The target is a PTS EIIA type-4 domain-containing protein.

Target sequence: MNFILAGHGNIAIEMKKSIEMIAGEYTNLHAITFQLGEGIETLKDKYLKIISQSTEQPFIIITDIFSGSPYNAAAMLAMQNGNIEVISGLSLPLCLALLHIDYSSINLEETFEQLNDMKADFIKSFSQLSKNIAKHEEF

Starting minibinder sequence: SNETPAQMRARLQKAADEAMAKLRQKAAANPGGELTPRNLRRIEALFKDRVDHIVKQGSDQLAADFLEFLDAVVKQF

All structures and binding outcomes here are computational predictions, not laboratory measurements.

The first design is E68F. On binder helix 3, E68 lies against target I40 and hydrogen bonds to its backbone. The edit is predicted to destabilize the complex severely. The phenylalanine keeps no steady contact with the target. Although a ring might seem a good partner for isoleucine, it cannot accept a backbone hydrogen bond, which probably explains the loss. The starting sequence remains the baseline.

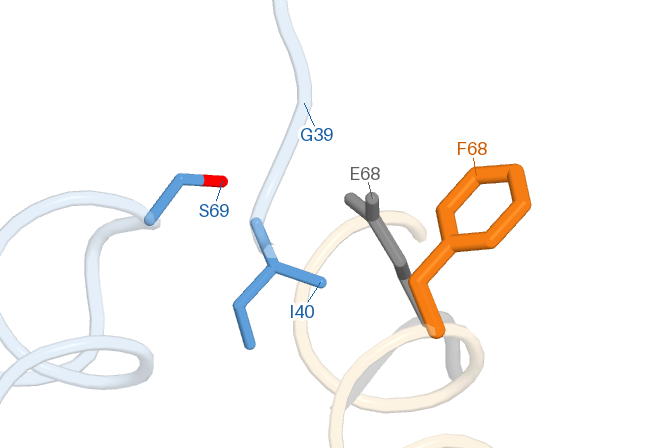
E68F beside target G39, I40 and S69, with the old side chain in gray, the new one in orange and the target's residues in blue. Dashes in these pictures mark polar contacts in a single prediction; the text counts only contacts that most of the models share.

H53L changes a histidine on binder helix 2 that rests against F66 in a target loop. This design ranks lower and is set aside. Leucine still touches target F66, and binder D49 and F77 pick up contacts with target F66 and M79, but binder R50 loses its hydrogen bond to target S67. A flat, polar ring may suit this loop better than a branched hydrocarbon.

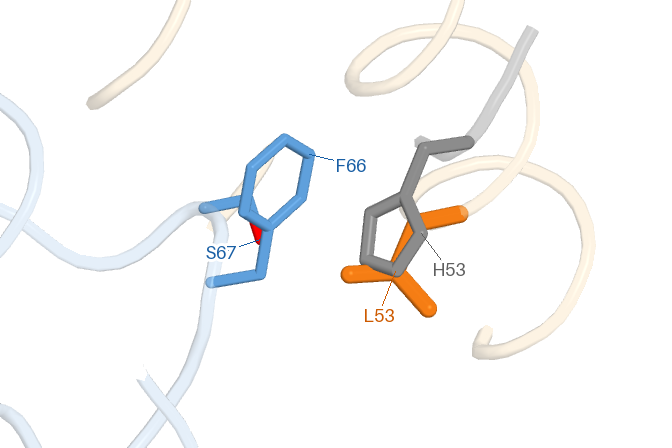
H53L next to target F66 and S67.

A72G removes the methyl group with which binder helix 3 touches target I40 and M76. The change is predicted to improve binding, and it becomes part of the baseline. Glycine only grazes target M76, so added contact at this position is not the explanation. Glycine usually costs a helix some stability, but here the extra room may let the helix settle more comfortably against the target.

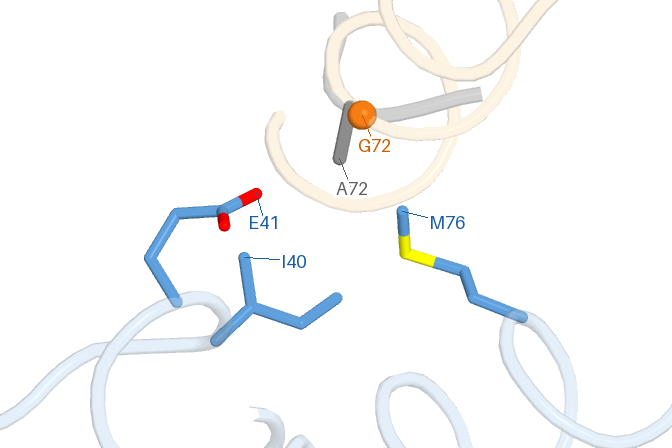
A72G facing target I40, E41 and M76.

In a binder loop, E34 hydrogen bonds to target Q80, and E34Q replaces its acid with an amide. The ranking is essentially unchanged, so the edit is not kept. Glutamine makes a hydrogen bond to the same residue. Since that partner is neutral, a polar group of the right reach seems to be enough, with or without a charge.

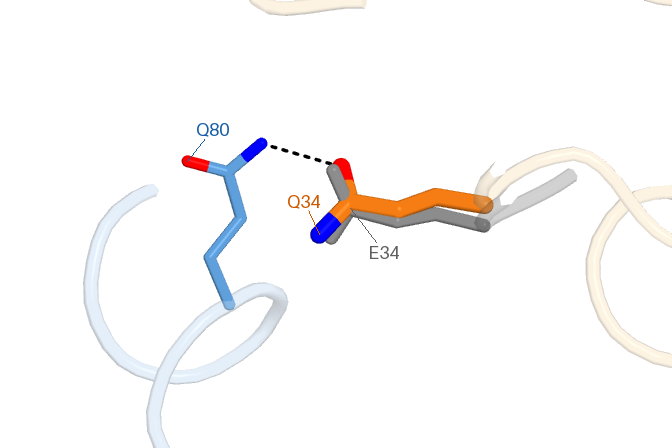
E34Q with target Q80.

D65H alters the aspartate on binder helix 3 that hydrogen bonds to target S69. It is expected to hurt badly. Histidine also bonds to S69, and the backbone of binder Q76 gains a hydrogen bond to target Q80, so the contacts do not account for the drop. With the rest of this baseline in place, a compact carboxylate may simply fit better than a ring.

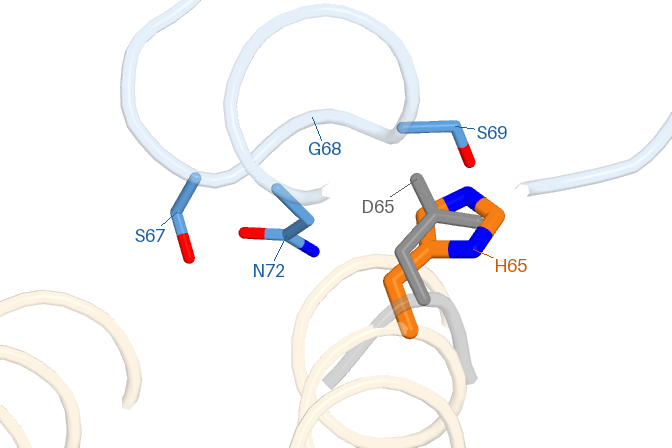
D65H among target S67, G68, S69 and N72.

L62V/F66M changes two lightly engaged residues of binder helix 3: L62 brushes the target loop from I65 to G68, and the binder's own F66 just reaches target N72. The pair ranks far worse than the baseline. Valine retains only a faint contact with target S67, and methionine has no lasting one. The original side chains may fill the edge of the interface or support the binder's fold, but the cost cannot be assigned to either edit.

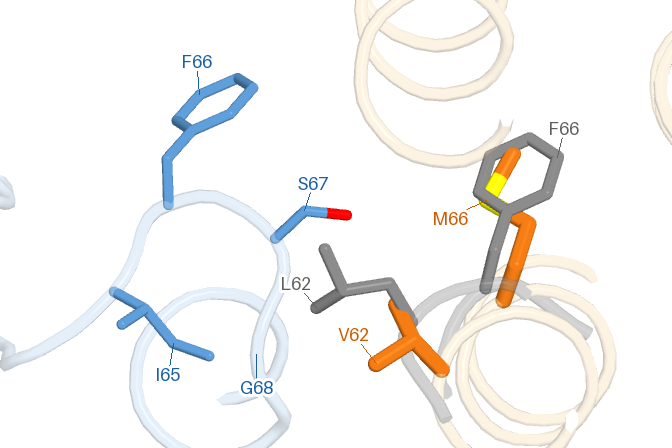
L62V/F66M near target I65, F66, S67 and G68.

E34V/F66L replaces the binder's loop glutamate, which bonds to target Q80, and again the phenylalanine that skims target N72. Binding is predicted to be impaired. Neither new residue holds a contact with the target. Valine cannot make the side-chain hydrogen bond that glutamate and glutamine both manage, which is a plausible cause, though losing the ring at binder position 66 could matter as much.

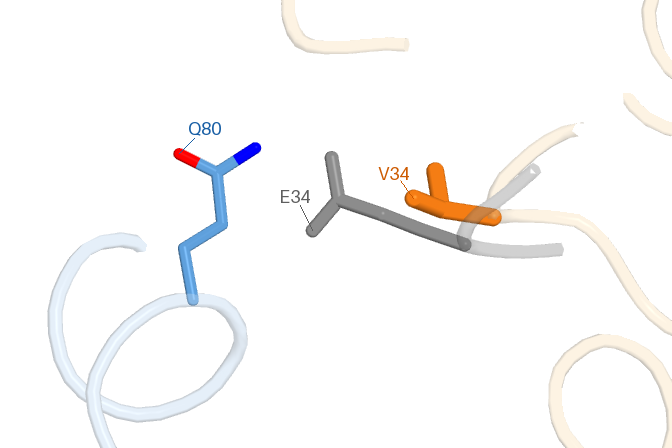
E34V with target Q80.

R50E/D65H pairs a charge reversal on binder helix 2 with the histidine tried earlier. Binder R50 lies against target F66, S67 and Y71 and hydrogen bonds to S67 and N72, while binder D65 bonds to target S69. The design ranks about level with the baseline and is not adopted.

E50 keeps only the packing on target F66 and S67, H65 hardly reaches target S69, and binder E68 lets go of target I40. Meanwhile, binder R38 and R42 form salt bridges with target E109, and binder E34 packs against target Q80. Because D65H alone is so costly, R50E appears to compensate, perhaps by allowing the binder to sit differently. Arginine's many contacts need not make it the best residue here.

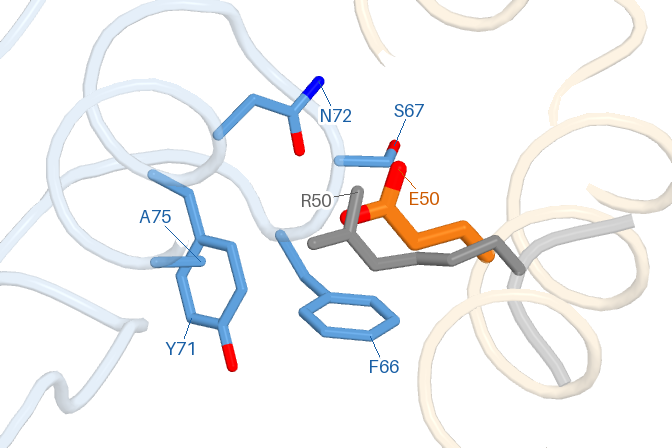
R50E amid target F66, S67, Y71, N72 and A75.

L62F/F66H returns to the two helix 3 residues that lightly touch the target's I65 to G68 loop and N72. These edits are predicted to destabilize the complex. F62 packs on target I65, whereas H66 finds no stable partner. Binder L46 gains contacts with target F66 and Y71, and binder D49 with target F66, but binder R50 leaves target Y71 and binder E68 loses its hold on target I40. The binder may be shifting toward the loop at the expense of its backbone hydrogen bond.

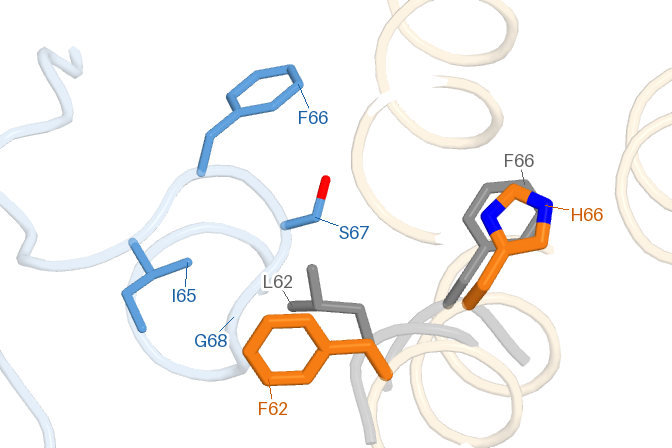
L62F/F66H alongside target I65, F66, S67 and G68.

Q25A shortens a residue on binder helix 1 that has no steady contact with the target. It is expected neither to help nor to hurt, and the baseline stands. Alanine makes no contact either. It is well suited to helices, and at a position outside the interface it probably has little to disturb.

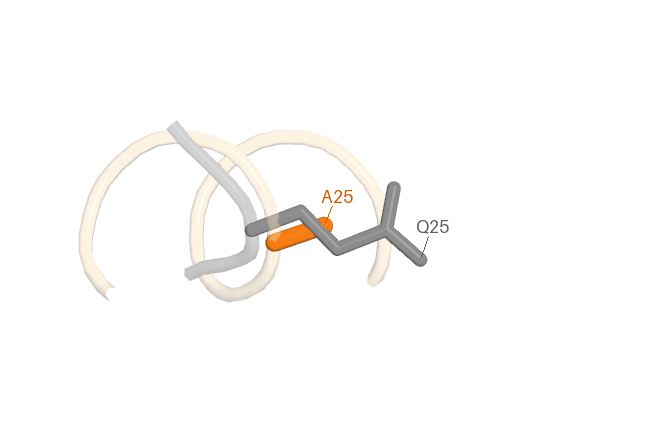
Q25A, with no target residue close enough to be drawn.

Q76W puts tryptophan near the end of binder helix 3, where Q76 packs against target M76 and Q80 and hydrogen bonds to the backbone of M76. The design ranks much lower. Tryptophan spreads over target K44, M76, L77 and Q80, but the hydrogen bond is gone. Binder V73 also parts from target M79, and binder F77 from target Q80. The ring seems to win its own contacts by displacing its neighbors.

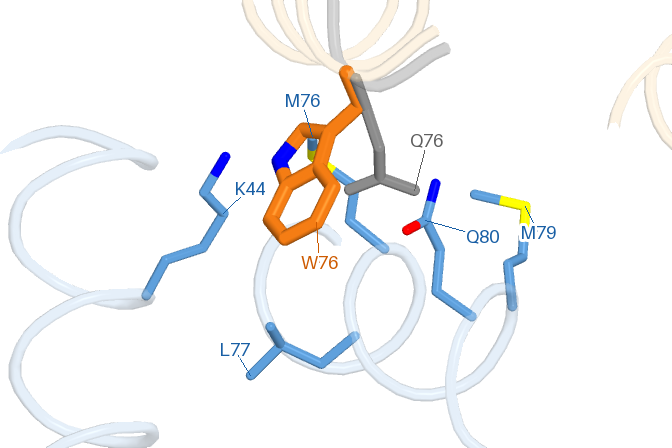
Q76W against target K44, M76, L77, M79 and Q80.

Q76Y tries another aromatic in place of the same glutamine, with its contacts to target M76 and Q80. The predicted damage to binding is again large. Tyrosine touches only target Q80, binder E34 loses its hydrogen bond to that residue, and binder F77 moves from target Q80 to M79. Both rings give up the bond to the target backbone, suggesting that this site needs a slender, flexible amide.

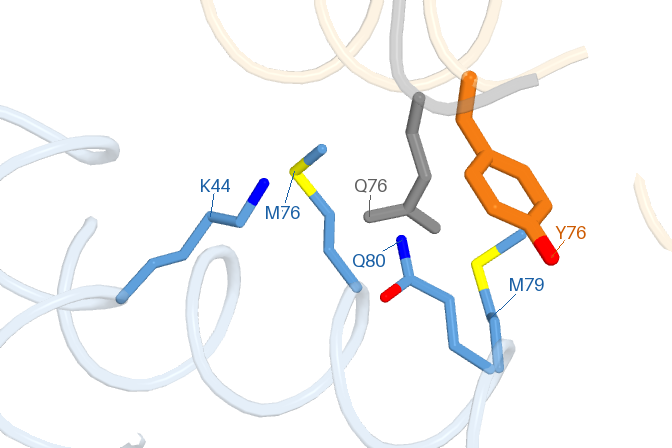
Q76Y near target K44, M76, M79 and Q80.

D65E/F66R lengthens the binder's acid that bonds to target S69 and puts a positive charge in place of the ring that grazes target N72. Together they are expected to hurt substantially.

E65 packs on and hydrogen bonds to target H8 and S69, including the S69 backbone, and R66 bonds to target S67. Binder R50 trades its bond to target N72 for one to the backbone of target F66. Binder L62 gains target I65, but binder H53 and V73 lose their packing on target F66 and M79. New hydrogen bonds must repay the cost of stripping water from charged groups, and these may not, especially if the longer side chains disrupt packing elsewhere.

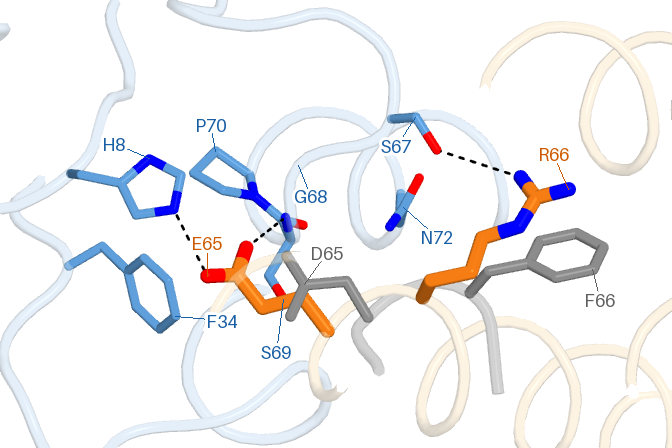
D65E/F66R with target H8, S67, S69 and N72 among the surrounding residues.

E34Q/R50Q introduces two glutamines. Binder E34 bonds to target Q80, and binder R50 contacts target F66, S67 and Y71, with hydrogen bonds to S67 and N72. This design is predicted to stabilize the complex greatly, and both edits enter the baseline.

Q34 now packs on target Q80 and bonds to both its side chain and its backbone. Q50 retains the packing on target F66 and S67 and the bond to N72. Binder L46 and D49 close in on target F66, and binder H53 bonds to its backbone. E34Q alone makes little difference, which points to R50Q or to the combination, although R50Q is not tested by itself. A shorter, uncharged residue at position 50 plausibly lets helix 2 approach the target loop more closely.

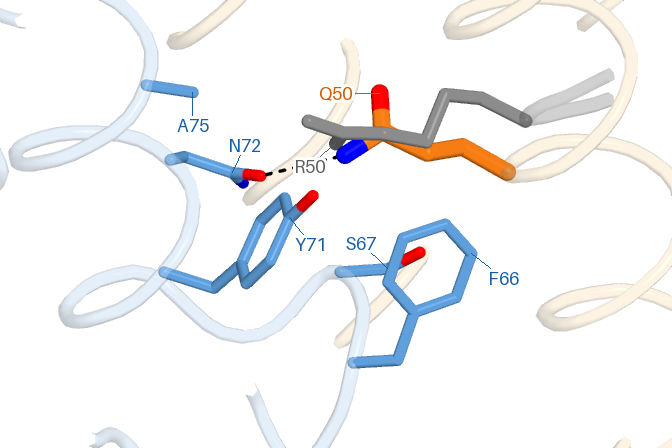
R50Q surrounded by target F66, S67, Y71, N72 and A75.

D49E/Q50E changes adjacent residues on binder helix 2. Both touch target F66, and Q50 also packs on target S67 and bonds to N72. The ranking barely moves, and the baseline is retained. Both glutamates keep the packing, but the bond to target N72 disappears, as does the contact of binder F69 with target A75. Binder H53 gains packing on target I65 and a bond to target S67, which may offset those losses.

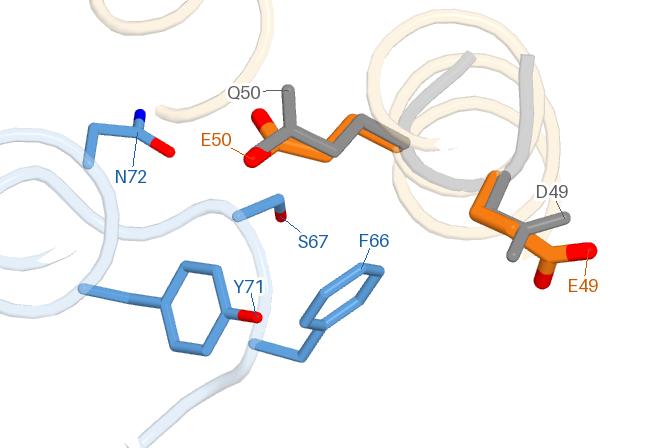
Q50E and D49E beside target F66, S67, Y71 and N72.

D49E alone adds one methylene to the binder aspartate that leans on target F66. No appreciable change in binding is predicted, and the edit is left out. Glutamate makes the same contact, so either length of acid seems acceptable. Read with the previous design, this suggests that Q50E is roughly neutral too, and that position 50 tolerates either an amide or an acid of this size.

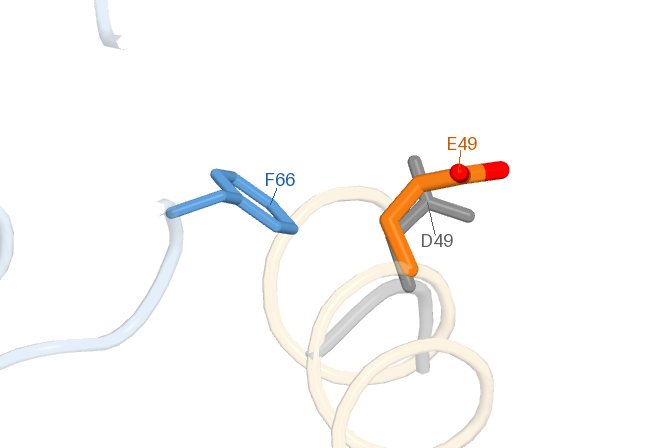
D49E next to target F66.

V73Y enlarges a valine on binder helix 3 that packs on target M79. It ranks far worse. Tyrosine reaches both target M76 and M79, but binder F69 loses target A75 and M79, and binder Q76 now bonds to target Q80 through its side chain instead of its backbone. The ring probably crowds a hydrophobic patch that valine and F69 already fill well.

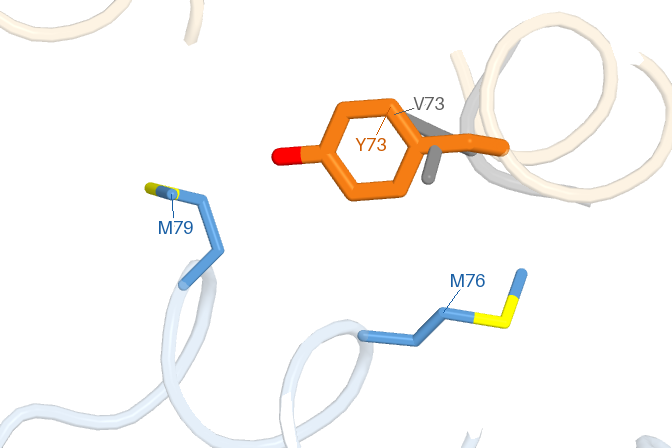
V73Y against target M76 and M79.

R42E/I54Y edits two positions on binder helix 2: R42 has no persistent target contact, and I54 rests on target S67. The pair is predicted to impair binding sharply. E42 stays out of contact, while Y54 packs on target S67 and bonds to its backbone, its side chain and target N72. Binder R38 gains a salt bridge to target E109 and binder H53 packs on target S67, but binder L62 loses target I65 and binder E68 loses target I40. The tyrosine may wedge helix 3 away, though the charge reversal cannot be ruled out as a cause.

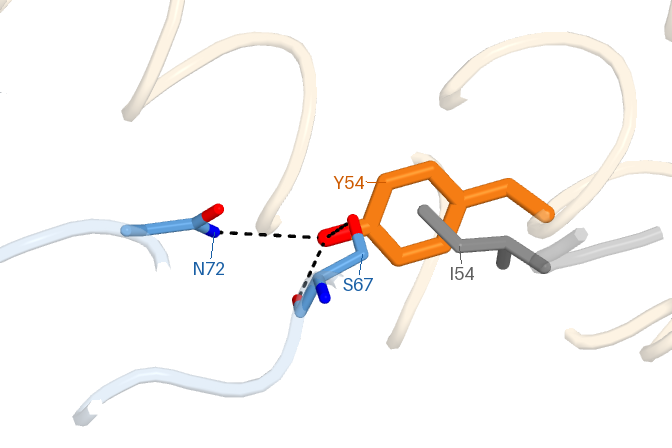
I54Y with target S67 and N72.

The best design overall is E34Q/R50Q/A72G, which ranks far higher than the start and has a confidently predicted interface.

Final sequence: SNETPAQMRARLQKAADEAMAKLRQKAAANPGGQLTPRNLRRIEALFKDQVDHIVKQGSDQLAADFLEFLDGVVKQF

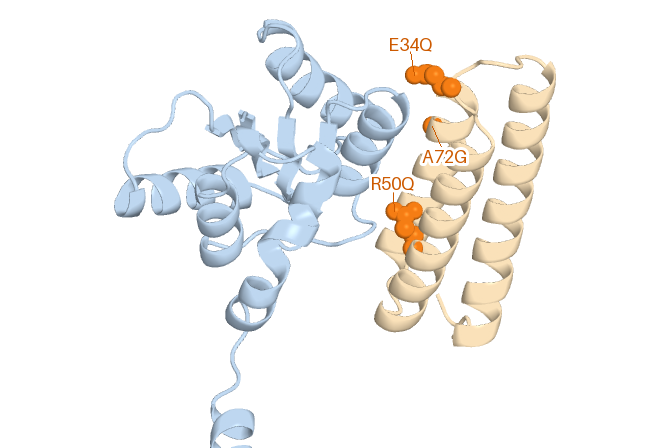
The final complex, with the target in pale blue, the binder in pale orange and the side chains that differ from the start as orange spheres.

Against this target, the predictions favor closely fitting hydrophobic residues flanked by modest polar ones. Binder F69 spans target I40, N72, A75, M76 and M79, with binder I43, V73 and F77 also covering M79. Of these, only V73 is varied, and it fares better as valine than as tyrosine. Nearby, position 72 prefers glycine to alanine.

At the target loop, binder L46, D49, Q50 and H53 gather around F66, while binder I54 and L62 meet S67 and I65. The favored choices are a mid-sized polar residue at position 50, histidine at 53 and either acid at 49. Around the edges, they are glutamate at 68 for the target I40 backbone, aspartate at 65 for target S69, glutamine at 76 for the target M76 backbone, and glutamine at 34, in combination with Q50, for target Q80.

The predictions argue against aromatic rings at binder positions 68, 73 and 76. They also advise caution with binder F66, since every design that replaces it ranks lower, though always with a second edit. Above all, they disfavor side chains that gain contacts of their own while costing their neighbors theirs.